Shaping a nanobody against a nucleoside phosphorylase

How does a binder grip a surface that mixes greasy side chains, acidic groups and exposed backbone? Covering nonpolar atoms is favorable, but a polar group stripped of its water needs a new partner. A nanobody faces this problem on the strands and loops of pyrimidine/purine nucleoside phosphorylase from Hydrogenovibrio crunogenus.

Target sequence: MSQFENVTVVKAANVYYDGKVSSRTVLFADGSKKTLGLLLPGEYEFGTEAAEIMEMLAGDVDVLLPGETKWQSLSAGESFNVPANSKFGINVKTVADYCCSYID

Starting nanobody: EVQLVESGGRLVRTGGSLRLSCAASGFTFSIFVVGWFRQAPGKEREVVAAIILPLGETTHASFVKGRFTISRDNAKNTVYLQMNSLKPEDTAVYYCAASLVYRPGRTESYSYWGQGTQVTVSS

Here is the predicted structure of the unmutated complex.
């Protein structure tokens, strides 16, 4: 079981797609942030400002990354990186749990 | 155009050391996952090590057991594989590969591949 210790959790949720995607922001002492989130089954598109690493903790998804023409399947233990100032598509097949790291 | 070029492969003696380089052109490595792979004649290509460049996190296959170390120099758009205590069974063509996707231990997840560099370890 992995965990974060000695962090600040922002009380307000981040909510997207009428609640089908939600997350909580976690702030670290070094100034970095991550989000811990849940995606319900559905198709979504997200944009990035900072580059992101999406680590899948549970669930099955297909992702379409910038510059790629084919969707790729990912599940728990796998991850994908999204460049800054871009966007990606994600098709969530089973309820998915994730940790997103923001790279500045 | 994205290109990966391996270099540094050569003949070395058992117990020797060697450093391989993987240089990228046509894009900046910094958001990628980069892996080193090897393929001996008649065998399947296998994962040796990987680095998630944005985080600096590294993994190594169990069969290298601290003998090989993946590292990076972001200023040079280059990833390295330091190979120590080389054995004849390390003889293979070594490839670097890059992807935005990381699937531990799986070769099919990598989108860009170099042409390979031959490492030969003599008895």
């Amino acid at each position: 079981m992995s965990q974060f210790e000695n962090v600040t959790v922002v009380k307000a949720a981040n909510v997207y797609y009428d609640g089908k995607v939600s997350s909580r922001t976690v702030l670290f002492a070094d100034g970095s942030k991550k989000t811990l989130g849940l995606l319900l089954p559905g198709e979504y598109e997200f944009g990035t400002e900072a580059a992101e690493i999406m680590e899948m903790l549970a669930g099955d998804v297909d992702v379409l990354l910038p510059g790629e023409t084919k969707w790729q399947s990912l599940s728990a233990g796998e991850s994908f990186n999204v460049p800054a100032n871009s966007k990606f598509g994600i098709n969530v097949k089973t309820v998915a749990d994730y940790c997103c790291s923001y790279i500045d | 155009e994205v290109q990966l070029v391996e270099s540094g492969g050569r003949l070395v003696r058992t117990g020797g050391s060697l450093r391989l380089s993987c240089a990228a052109s046509g894009f900046t490595f910094s958001i990628f996952v980069v892996g080193w792979f090897r393929q001996a004649p008649g065998k399947e290509r296998e994962v040796v090590a990987a680095i998630i460049l944005p985080l600096g996190e590294t993994t190594h296959a169990s069969f290298v057991k601290g003998r090989f170390t993946i590292s990076r120099d972001n200023a040079k758009n280059t990833v390295y594989l330091q190979m120590n205590s080389l054995k004849p069974e390390d003889t293979a063509v070594y490839y670097c590969a890059a992807s935005l996707v990381y699937r531990p231990g799986r070769t099919e997840s990598y989108s860009y591949w170099g042409q390979g560099t031959q490492v030969t370890v003599s008895s």

All structures and outcomes here are computed, and none is confirmed by experiment. Numbering runs sequentially along each chain, without an antibody scheme. Swaps always refer to the binder, and each mutant is made from and compared with the running best, initially the starting nanobody.

Do F32T, P104Q and R106M together affect binding? Phe32 in CDR1 grazes target Asn81. In CDR3, Pro104 brushes target Gly77 and Glu78, and Arg106 forms a salt bridge with that glutamate.

Result: They seem to, as predicted binding weakens. Thr32 hydrogen-bonds to target Asn81, but Gln104 and Met106 find no steady partner. The pose shifts, breaking binder Leu100's backbone bond to Asn81. That loss and the missing salt bridge may outweigh the gains.

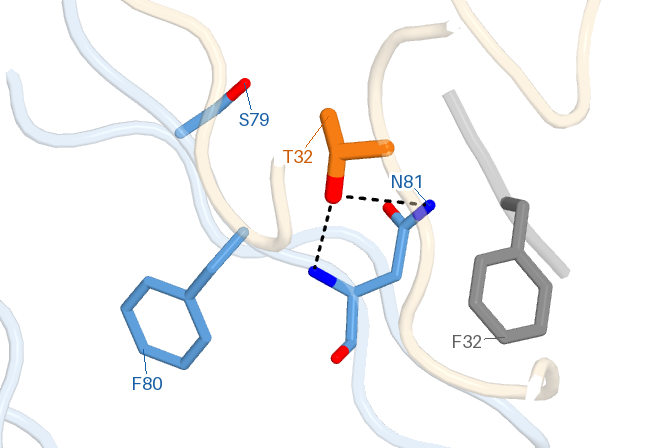
F32T beside target Ser79, Phe80 and Asn81, with the old side chain gray, the new one orange and target residues blue. These views use one predicted model apiece and draw its polar contacts as dashes; some don't hold up in repeat predictions, and the text doesn't count them.

Does P54A damage binding? Pro54 in CDR2 rests against target Ile53 and Ile103.

Result: It does; predicted binding suffers. Ala54 reaches only Ile103, and binder Arg103 loses its salt bridge to target Glu78. Poorer coverage of the nonpolar patch is one plausible cause.

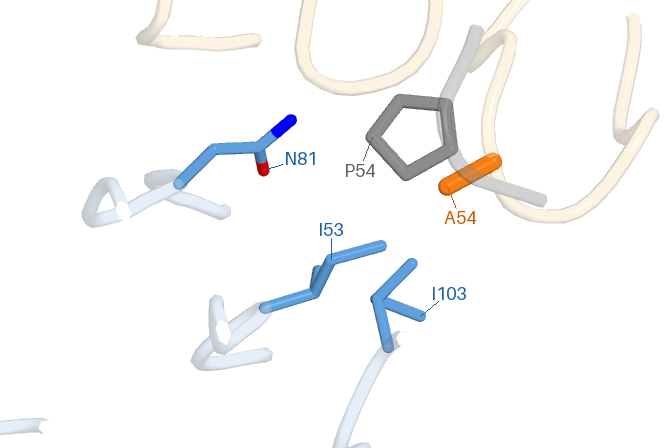
P54A beside target Ile53, Asn81 and Ile103.

Would you keep R103Q or drop it? Arg103 in CDR3 lies against target Glu78, pairs with its charge, and hydrogen-bonds to target Gln72 and the Ser73 backbone.

Result: Either way; predicted binding hardly shifts, and arginine stays. Glutamine keeps the Ser73 bond and hydrogen-bonds to Glu78, suggesting that a neutral polar contact can replace this salt bridge.

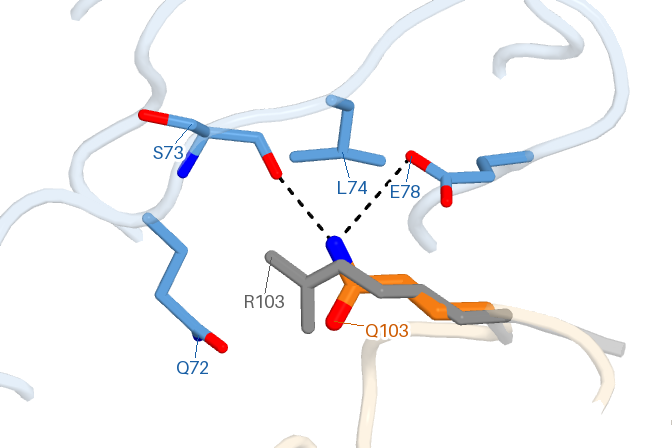
R103Q beside target Gln72, Ser73, Leu74 and Glu78.

Does I31L affect binding? Ile31 in CDR1 touches target Pro83, and its backbone hydrogen-bonds to target Asn81.

Result: It doesn't appear to in the prediction, so isoleucine stays. Leucine preserves both contacts and also leans on Asn81, apparently doing much the same job.

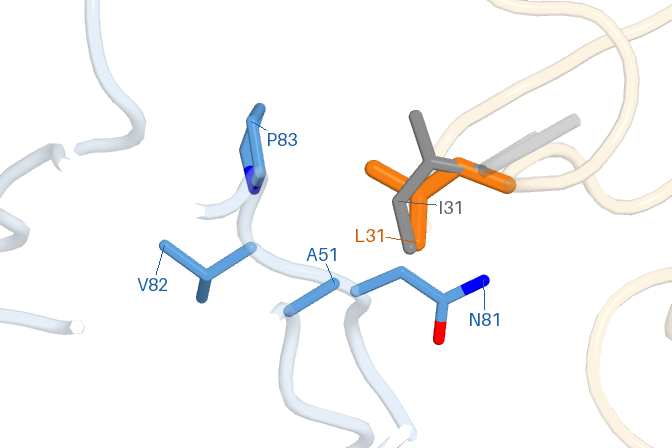
I31L beside target Ala51, Asn81, Val82 and Pro83.

Does P54I harm binding? This swap puts a branched side chain where the proline ring meets target Ile53 and Ile103.

Result: Probably; predicted binding appears to suffer, and proline stays. Ile54 touches the same isoleucines, so its contacts do not explain the decline. Elsewhere, binder Glu108 approaches target Glu78, a possible source of repulsion.

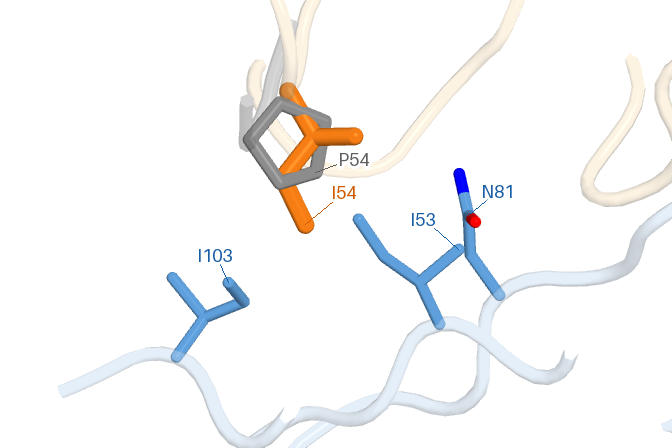
P54I beside target Ile53, Asn81 and Ile103.

Would you keep a mutant combining I31L, P54A and Y102W? Binder Ile31 meets target Asn81 and Pro83, binder Pro54 covers the target isoleucines, and Tyr102 in CDR3 bonds backbone to backbone with target Ser79.

Result: Drop it; predicted binding suffers greatly. No reliable pose emerges, so there are no contacts to interpret. P54A is unfavorable alone, but tryptophan's share is unknown.

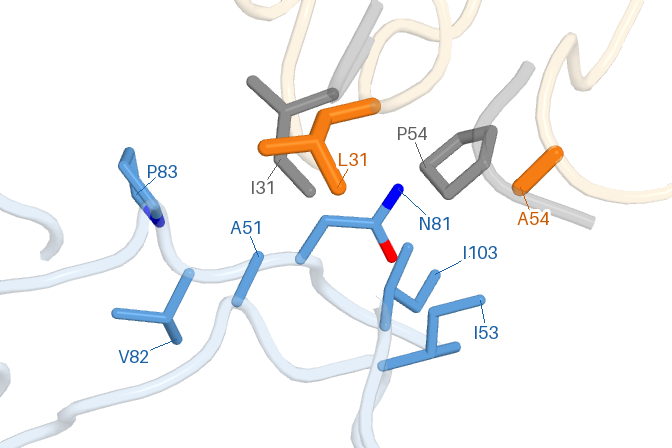
I31L and P54A with target Ile53, Asn81, Pro83 and Ile103.

Do F32L, P54Y and P104Q change binding? Binder Phe32 skims target Asn81, binder Pro54 sits on target Ile53 and Ile103, and binder Pro104 just reaches target Gly77 and Glu78.

Result: They seem to, as predicted binding weakens sharply. The nanobody cannot be placed with confidence. Tyrosine may be too bulky at position 54, though no single swap can be blamed.

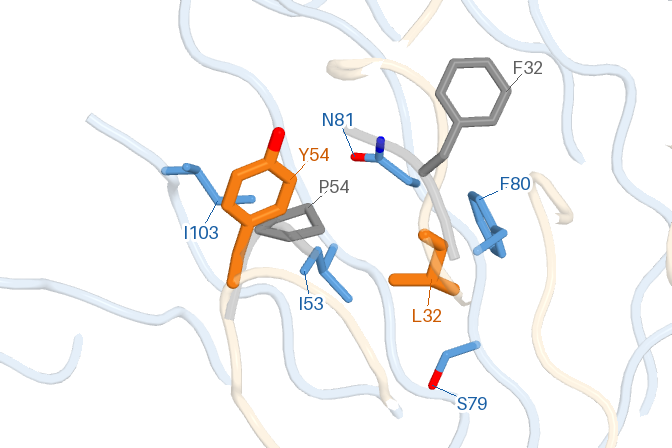
F32L and P54Y with target Ile53, Ser79, Phe80, Asn81 and Ile103.

Does V101I damage binding? Val101 in CDR3 rests on target Leu74.

Result: It doesn't; predicted binding improves slightly, and this mutant becomes the running best. Ile101 keeps Leu74 and also reaches target Leu65, Gln72 and Phe80. Its extra carbon probably fills this largely nonpolar patch more completely.

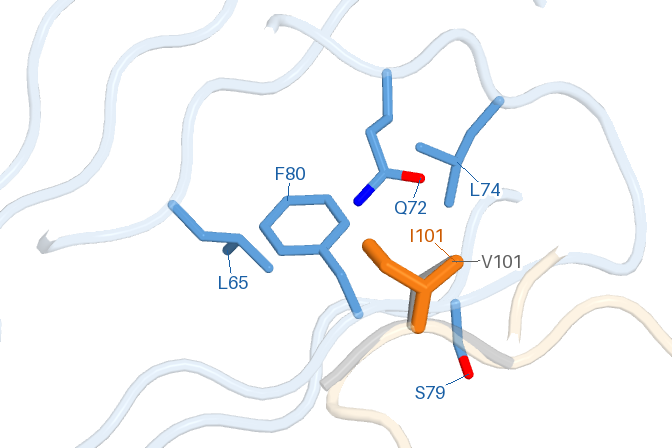
V101I among target Leu65, Gln72, Leu74 and Phe80.

Would you keep P54T, I101W, Y102Q and R103I together? Binder Pro54 covers the target isoleucines, and binder Ile101 occupies the patch around target Leu74. Binder Tyr102 pairs with the target Ser79 backbone, while binder Arg103 engages target Ser73 and Glu78.

Result: Either way; predicted binding is about the same, and the running best stands. In a shifted pose, Trp101 extends to target Val63 and Glu68, and Gln102 hydrogen-bonds to target Asn81. However, Thr54 loses target Ile103, and the binder's new Ile103 cannot make arginine's polar contacts. Gains and losses may cancel.

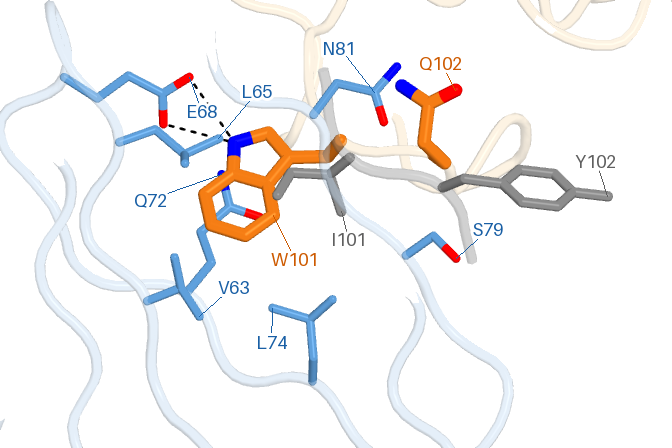
I101W and Y102Q among target Val63, Leu65, Glu68, Leu74, Ser79 and Asn81.

Do F27R, P54A and Y102N affect binding? Phe27 in CDR1 has no steady partner, binder Pro54 touches target Ile53 and Ile103, and binder Tyr102 holds target Ser79 through the backbone.

Result: They seem to, as predicted binding improves, and all three enter the running best. Asn102 keeps the backbone bond and adds hydrogen bonds to target Ser79 and Asn81. Ala54 touches only Ile53, and Arg27 has no steady contact. The pose shifts, letting binder Ser111 bond to target Glu68. Asparagine's polar contacts are a plausible cause, since P54A alone is unfavorable in the starting design, but their effect is not isolated.

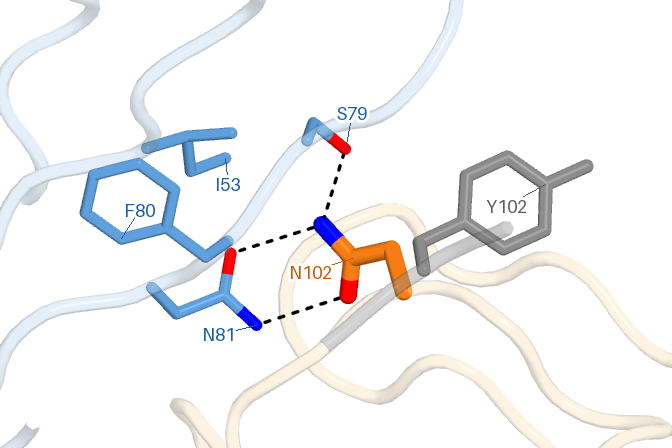
Y102N beside target Ile53, Ser79, Phe80 and Asn81.

Do F29A, S30N, R106K and S111D harm binding? Phe29 and Ser30 in CDR1 lack steady contacts. In CDR3, Arg106 now only grazes target Glu78, and Ser111 hydrogen-bonds to target Glu68.

Result: They don't; predicted binding improves, and all four join the running best. Asn30 touches target Leu65 and hydrogen-bonds to target Glu68 and the Pro66 backbone. Lys106 forms a salt bridge with Glu78, Asp111 bonds to target Gln72, and Ala29 brushes target Asn81 and Pro83. As the pose moves, binder Arg27 reaches the target Gly67 backbone and binder Phe32 settles on target Ile53 and Ser79, while binder Ile31 and Leu100 lose their backbone bonds to Asn81. The new hold on the target loop may more than repay those losses.

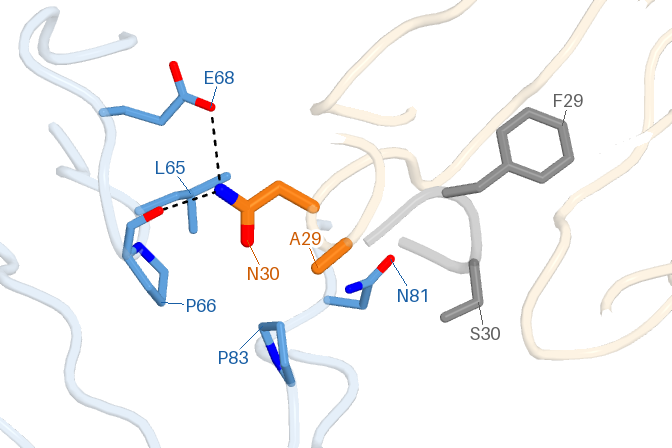
S30N and F29A near target Leu65, Pro66, Glu68, Asn81 and Pro83, with the old binder laid onto the new pose.

Would you keep K106H or drop it? Binder Lys106 pairs with the charge of target Glu78.

Result: Drop it; predicted binding suffers. His106 makes only glancing contact with Glu78. Shorter and mostly uncharged at neutral pH, histidine probably cannot sustain the salt bridge.

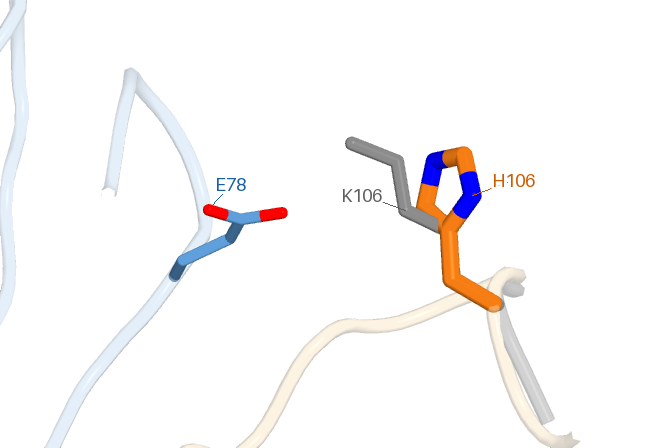
K106H beside target Glu78.

Do R27Q, L100Q and I101L alter binding? Binder Arg27 bonds to the target Gly67 backbone, binder Leu100 lies on target Leu65 and Glu68, and binder Ile101 meets target Gln72, Leu74 and Phe80.

Result: They seem to, as predicted binding weakens greatly. Gln100 gains hydrogen bonds to Glu68 and Gln72, but Gln27 loses the backbone bond and Leu101 loses Phe80. Binder Asn30 and Arg103 also shed polar contacts. The new bonds apparently cannot offset this wider loosening.

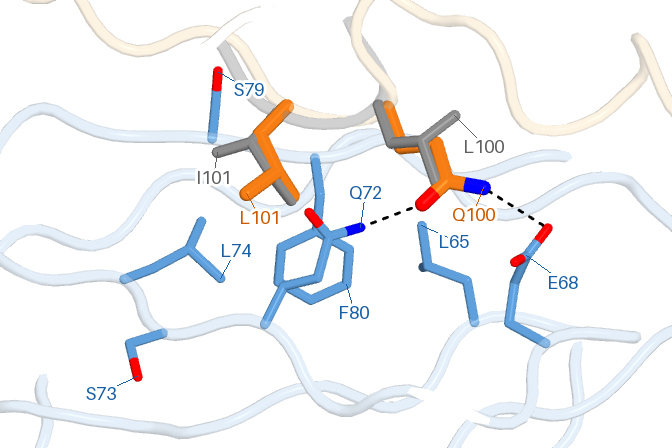
L100Q and I101L among target Leu65, Glu68, Gln72, Leu74 and Phe80.

Do R27Y, I101L and P104K damage binding? Binder Arg27 holds target Gly67, binder Ile101 touches target Gln72, Leu74 and Phe80, and binder Pro104 rests on target Glu78.

Result: They do; predicted binding suffers badly. Tyr27 merely skims target Pro66 and Glu68, Lys104 touches target Gly77, and Leu101 keeps isoleucine's partners. Binder Asn30 and Arg103 again lose contacts. This mutant and the previous one both remove Arg27 and introduce Leu101, so either change could matter.

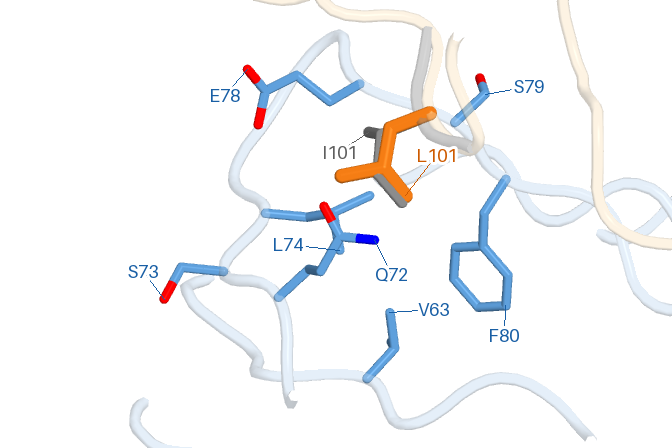
I101L among target Val63, Gln72, Leu74 and Phe80.

The overall best carries F27R, F29A, S30N, P54A, V101I, Y102N, R106K and S111D. It is predicted to bind far better than the starting nanobody, with a confidently modelled interface.

Final sequence: EVQLVESGGRLVRTGGSLRLSCAASGRTANIFVVGWFRQAPGKEREVVAAIILALGETTHASFVKGRFTISRDNAKNTVYLQMNSLKPEDTAVYYCAASLINRPGKTESYDYWGQGTQVTVSS

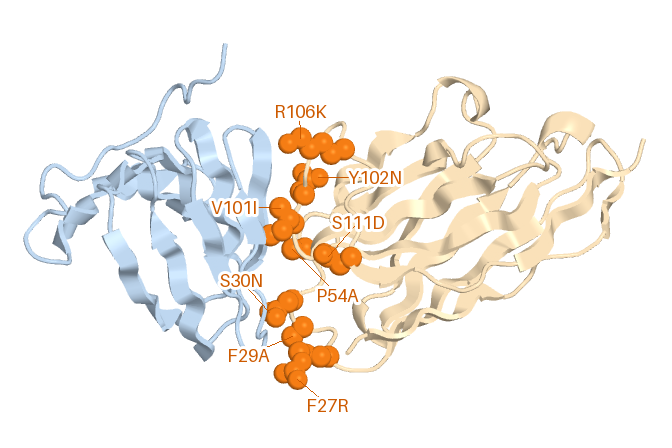
The final complex, with the target pale blue, the binder pale orange and side chains that differ from the start as orange spheres.

The predictions favor a binder whose CDR3 carries the interface, with nonpolar Leu100 against target Leu65 and Ile101 against target Leu74 and Phe80. Binder position 102 pairs with the target Ser79 backbone. Asparagine is favored there as part of a group, although its side-chain bonds do not persist in the final pose. Target Glu78 is met by the binder's Lys106, Pro104 and a long polar residue at 103, where glutamine does about as well as arginine in the starting design.

Around this core, the favored binder offers the hydrogen-bond donors Arg27 and Asn30 to the target loop from Pro66 to Glu68, Asp111 to target Gln72, and nonpolar Phe32 and Leu55 to target Ile53. None of these is tested alone. The predictions discourage histidine at binder position 106, probably larger nonpolar residues at 54, and combinations that replace Phe32 with Pro104 or Arg27 with Ile101 as pairs. Extra hydrogen bonds bring no predicted benefit in several mutants that give up established contacts to make them.